User: How can a small binder grip a helical surface where greasy side chains lie among charged and polar ones? The target is GbsR, a MarR-family DNA-binding transcriptional regulator from Paenibacillus, and the binder has 76 residues.

Target: MQHAPRTFSELKQFVSNQMSLQLEYDGHSPLVGRILALLLFASEPISLQEIAEQLKVTRAAVSVHIRSMERIGLCYKIATSNDRKNYYYVSDDIDLSSIRSFKERLANTQQTVNTALRAYDVITDVEPHEQETYAMLKERFTAFSVLSELIMAQLIELEEKWKVIKQQLGNT

Starting binder: QEFKPFRDMTKEERREIMREVMELFLNIKFLAQQFFDDDDDDDDDGDDFFSSLGSAFRPFFNFFGFFLTMVYYLLS

Predicted starting complex, target first:
């Protein structure tokens, strides 16, 4: 087990290493984790060149990964730059926005499933060879409806508690 | 479910609320895994509606779990 960091530089290194390990474990490139950690600790948006210099990798390597990160909302590009360089940042609330994104996707799925469940009240033309699948799907949709409500309630509570903790950490 | 301002908490109270948050996150993850994740690598044709949905939510669990772990280390 590594020693606890005692300086801000050691903290940045510890976080960057842990982020890289965690993202690699989940199938992402370790470079994605290092870029993300660098952006999280930056006080200002950072250019592609500076990211490449700090991480000791090529600009091309950063560009490939940062485009992928941008597509899935892990970072944002500055809309306009006076010096013709692309600058990147992570929003201050990426952790909260990830909870909100999950809630939104879950709600959309709930709507689809609930629409399908209402259709069971009116469908009468199920082929004999499809009857078992039709019944099984109703059971799965019903279970999802119940489970997704439990998940949504807990996500709401998680978001509320995390907002309080994050605000207090920001004020220390 | 009562919140106390975090800055007024003792070190032990801060660790306790972080345990509650971690527990909540892990319970959400457990419940989602029951319906969304592919629980079996043997199933070649196991891509159904709910397994696909679990795969779409997996980045949230890994990503937010990372932030919780980092905050826990900062508070310890």

Advisor: It has to cover nonpolar surface without stranding polar groups away from water. All structures and binding effects here come from computation, not measurement. Each step is compared with the parent, the best design so far.

User: What does Q1V+F64V do?

Advisor: It ranks lower, with no reliable pose. Binder Q1 has no stable contact, while F64, in the second helix, lies against target D95, I99, L158 and W162. Losing that ring is the likelier cause, though neither mutation is tested alone.

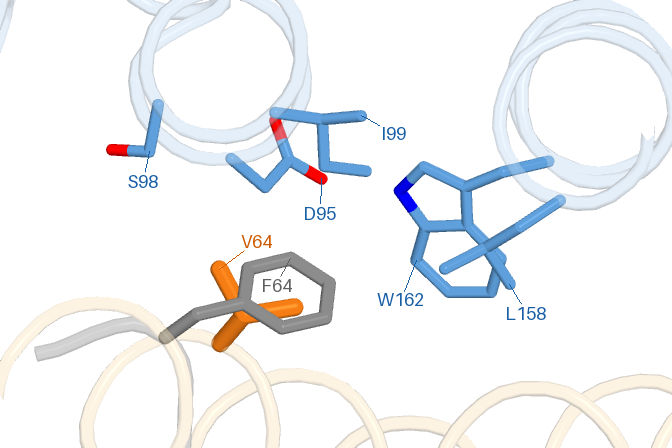
F64V near target D95, I99, L158 and W162, with the old side chain gray, the new one orange and target residues blue. Each close-up shows one of several predicted models, with close polar atoms joined by dashes; only those that persist from model to model count as bonds in the text.

User: And L53M, in the same helix?

Advisor: The ranking hardly moves, so the parent stays. Leucine touches target T109 and F144, whereas methionine touches L106 and T109, apparently an even trade of nonpolar contacts.

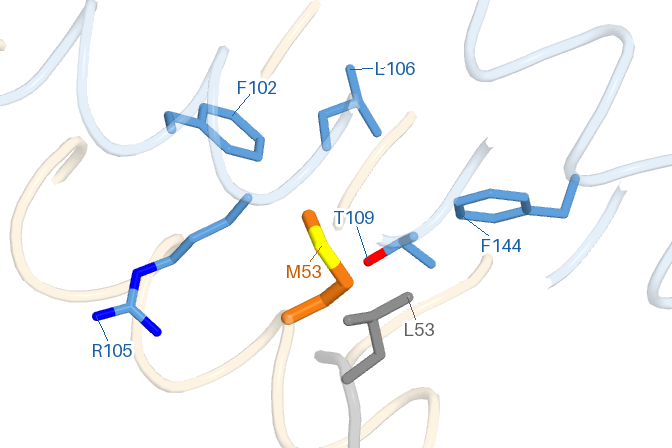
L53M with target L106, T109 and F144.

User: What about D48Q?

Advisor: The modelled interface holds level. Neutral glutamine gives up the salt bridge to target R140, but binder D47 now meets that arginine and may compensate.

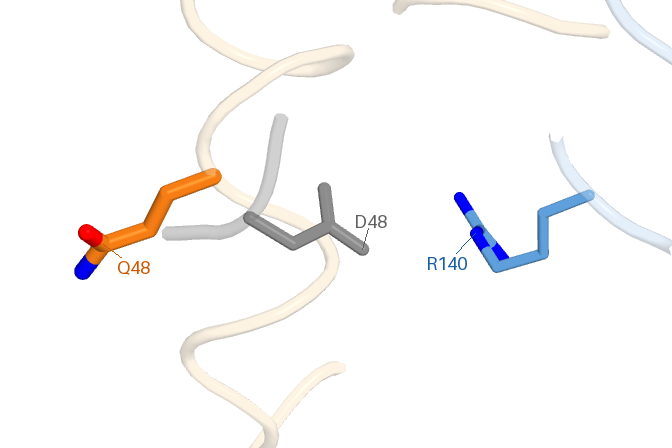
D48Q beside target R140.

User: L31R puts a charge on the first helix. What happens?

Advisor: It ranks about the same. Arginine keeps leucine's contacts with target L147 and I151, adds L150, and hydrogen-bonds to Q154 as binder N27 lets go. Its long carbon stem probably stands in for leucine.

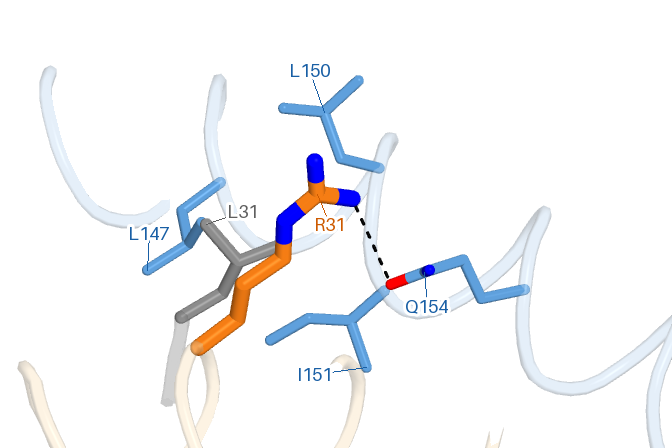
L31R with target L147, L150, I151 and Q154.

User: How does F60N fare?

Advisor: The modelled interface deteriorates, leaving no trustworthy pose. Phenylalanine sits against target S98, I99, F102 and L155, a largely nonpolar patch that small, polar asparagine presumably cannot fill.

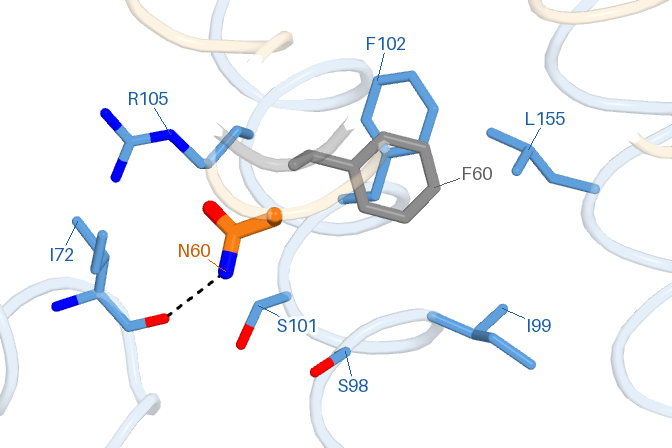
F60N among target S98, I99, F102 and L155.

User: And D45A+A56E?

Advisor: This pair ranks higher and becomes the parent. Binder loop position 45 has no lasting contact either way. In the second helix, A56 only grazes target R105, while the longer, acidic glutamate forms a salt bridge with it. That plausibly explains the gain, although the mutations are not separated.

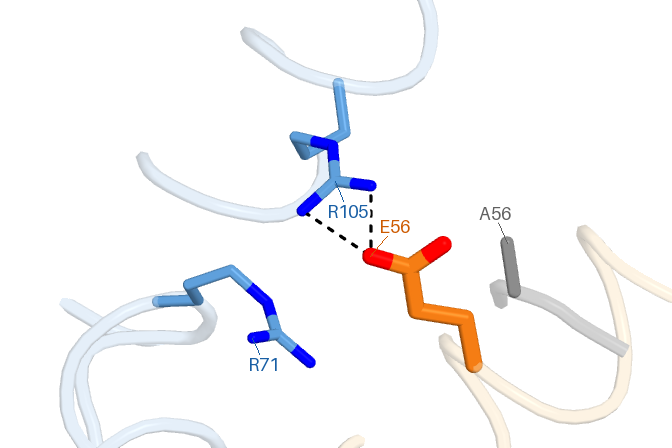
A56E with target R71 and R105.

User: What comes of L24I+D39V, both in the first helix?

Advisor: Together they rank lower and are dropped. Isoleucine keeps leucine's contacts with target Q154, E157, L158 and K161, and valine brushes R140, where aspartate had no steady partner. Binder V71 loses target L169, but this step cannot assign blame.

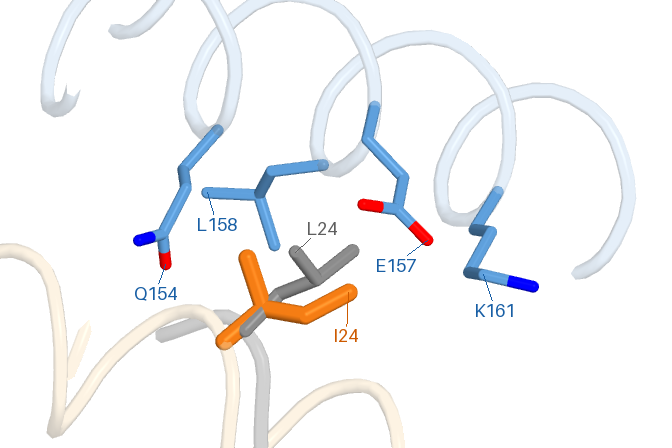
L24I with target Q154, E157, L158 and K161.

User: What does L53Q do?

Advisor: The modelled interface deteriorates. Glutamine gains a hydrogen bond to target T109 but loses F144. Methionine also left F144 and held level, so polarity, or the lack of a replacement nonpolar contact, seems the problem.

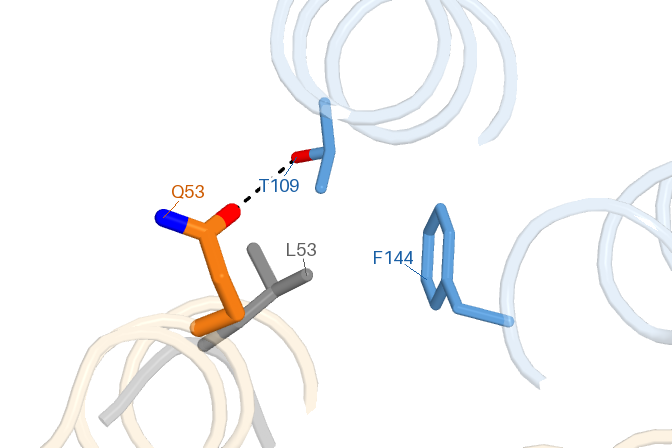
L53Q with target T109 and F144.

User: And I28M, in the first helix?

Advisor: It ranks lower, although both side chains touch target Q154, L155 and L158. Elsewhere, binder F49 swaps target T109 for F141. The contacts offer no clear cause; perhaps flexible methionine fits less snugly.

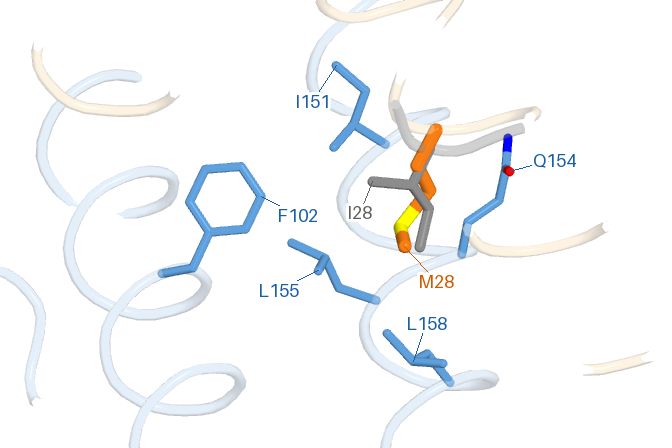
I28M with target Q154, L155 and L158.

User: What about L24I alone?

Advisor: The parent again ranks higher. Position 24 keeps its partners, while binder V71 once more loses target L169. Isoleucine branches nearer the backbone and may shift the helix's seating. This mutation could account for the earlier pair's decline.

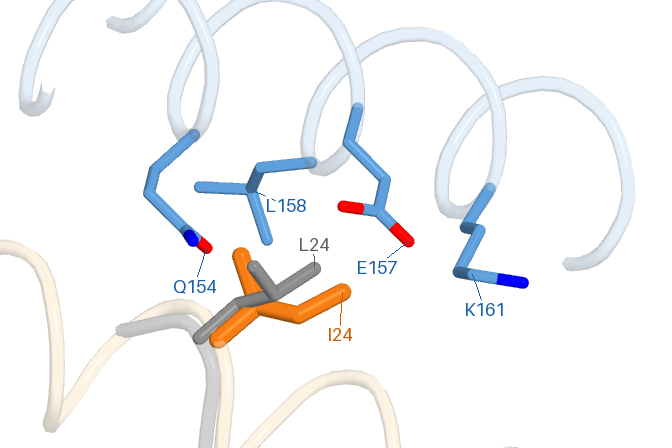
L24I alone, beside target Q154, E157, L158 and K161.

User: F35Y adds a hydroxyl on that helix. With what result?

Advisor: The modelled interface deteriorates. Tyrosine retains target A143, F144 and L147 and adds hydrogen bonding to the backbone of R140 and F144. Burying the hydroxyl may cost more than those bonds return.

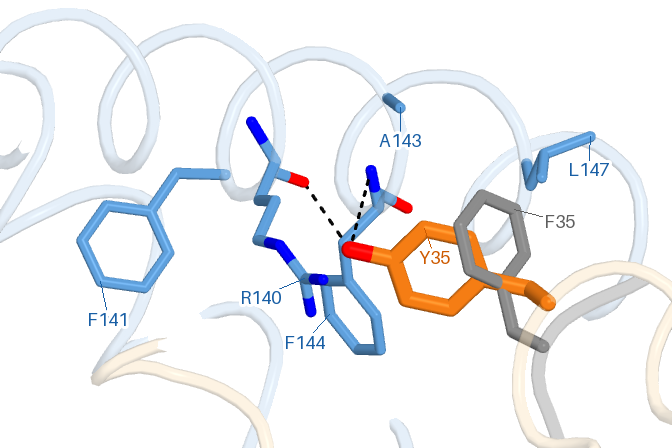
F35Y with target R140, A143, F144 and L147.

User: And P59G?

Advisor: The modelled interface improves, making this the new parent. Proline rests on target H28 and I72, whereas glycine merely skims D26. Binder F57 gains target I151 and leaves R105, and binder F61 and F64 also shed contacts. Removing a rigid ring that disrupts helical hydrogen bonding may let the second helix settle better.

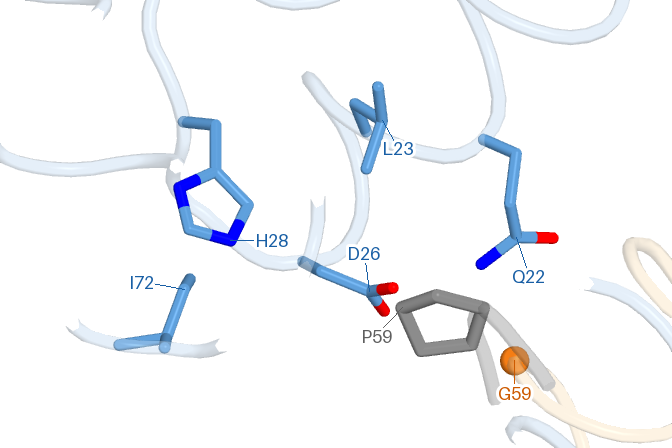
P59G with target D26, H28 and I72.

User: What does D39V do by itself on this parent?

Advisor: It ranks higher and is carried forward. Aspartate had no steady contact, but valine lies against target R140, probably along its carbon stem, and binder D42 gains a salt bridge to that arginine. The earlier pairing with L24I may have masked this benefit, though the parent has also changed.

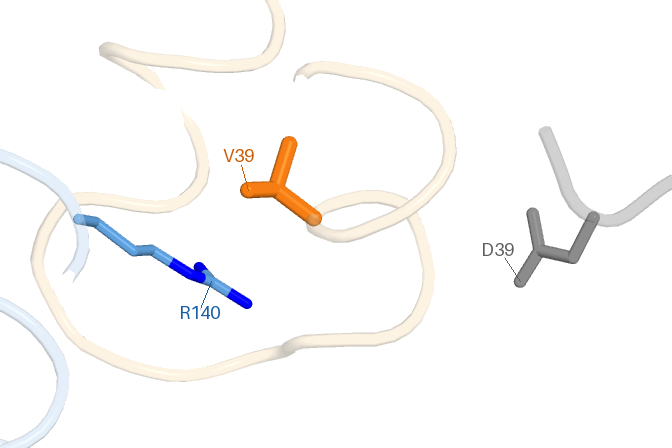
D39V beside target R140, with the old binder laid onto the new pose.

User: How about V21W, in the first helix?

Advisor: The modelled interface deteriorates sharply. Valine nestles among target L158, K161, W162 and I165, and tryptophan keeps only K161 and I165. Binder M9 and I17 lose contacts too, suggesting that the bulky ring pries this end away.

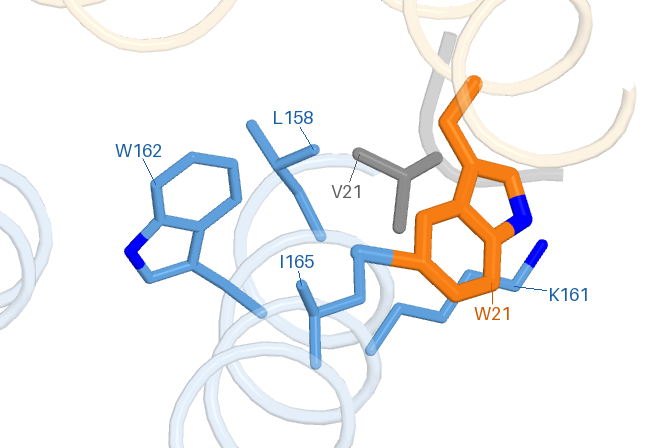
V21W with target L158, K161, W162 and I165.

User: And S52M, in the second helix?

Advisor: The ranking is essentially unchanged, so serine stays. Both residues touch target M19 and L23, and the extra length finds no new partner.

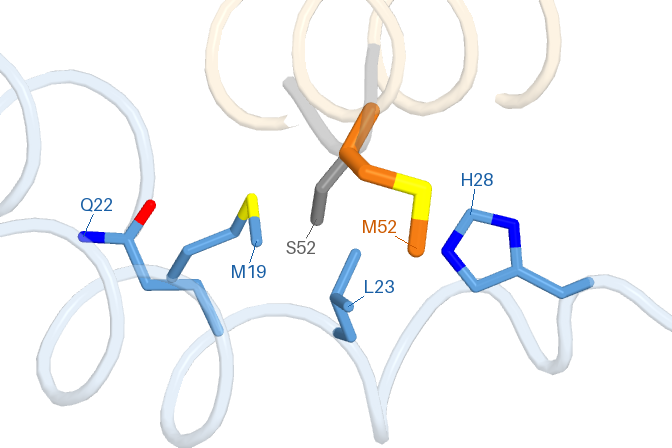
S52M with target M19 and L23.

User: What happens with F60D?

Advisor: It ranks far lower, and no dependable pose emerges. Like asparagine, aspartate removes the ring from target S98, I99, F102 and L155, and burying its charge there would probably be costlier still.

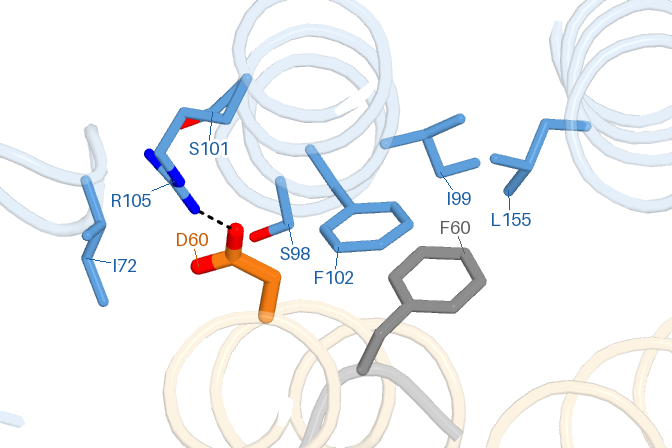
F60D among target S98, I99, F102 and L155.

User: Which design is best overall?

Advisor: The one carrying D39V+D45A+A56E+P59G, which ranks far above the start and has a confidently predicted interface.

Final binder: QEFKPFRDMTKEERREIMREVMELFLNIKFLAQQFFDDVDDDDDAGDDFFSSLGSEFRGFFNFFGFFLTMVYYLLS

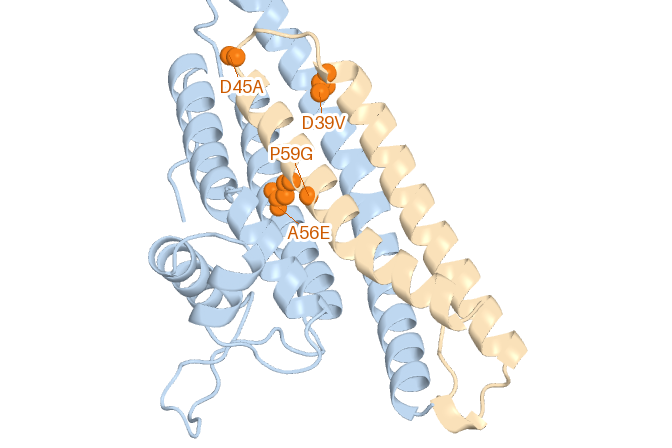
The final complex, with the target pale blue, the binder pale orange and side chains that differ from the start as orange spheres.

User: So what does this target want from a binder?

Advisor: The predictions favor a nonpolar core. On the binder's second helix, that means F60 against target I99, F102 and L155, probably F64 against L158 and W162, and leucine or methionine at 53. On the first, they favor compact V21, leucine at 24, isoleucine at 28 and phenylalanine at 35, along the target helix running from A143 to I165.

Around that core, they favor valine at binder 39 beside target R140, glycine over proline at 59, and probably glutamate at 56 facing target R105. Binder positions 31, 48 and 52 tolerate the replacements tried. They disfavor small polar or charged residues at 60, great bulk at 21, and polar groups at 35 or 53, even ones that make new hydrogen bonds.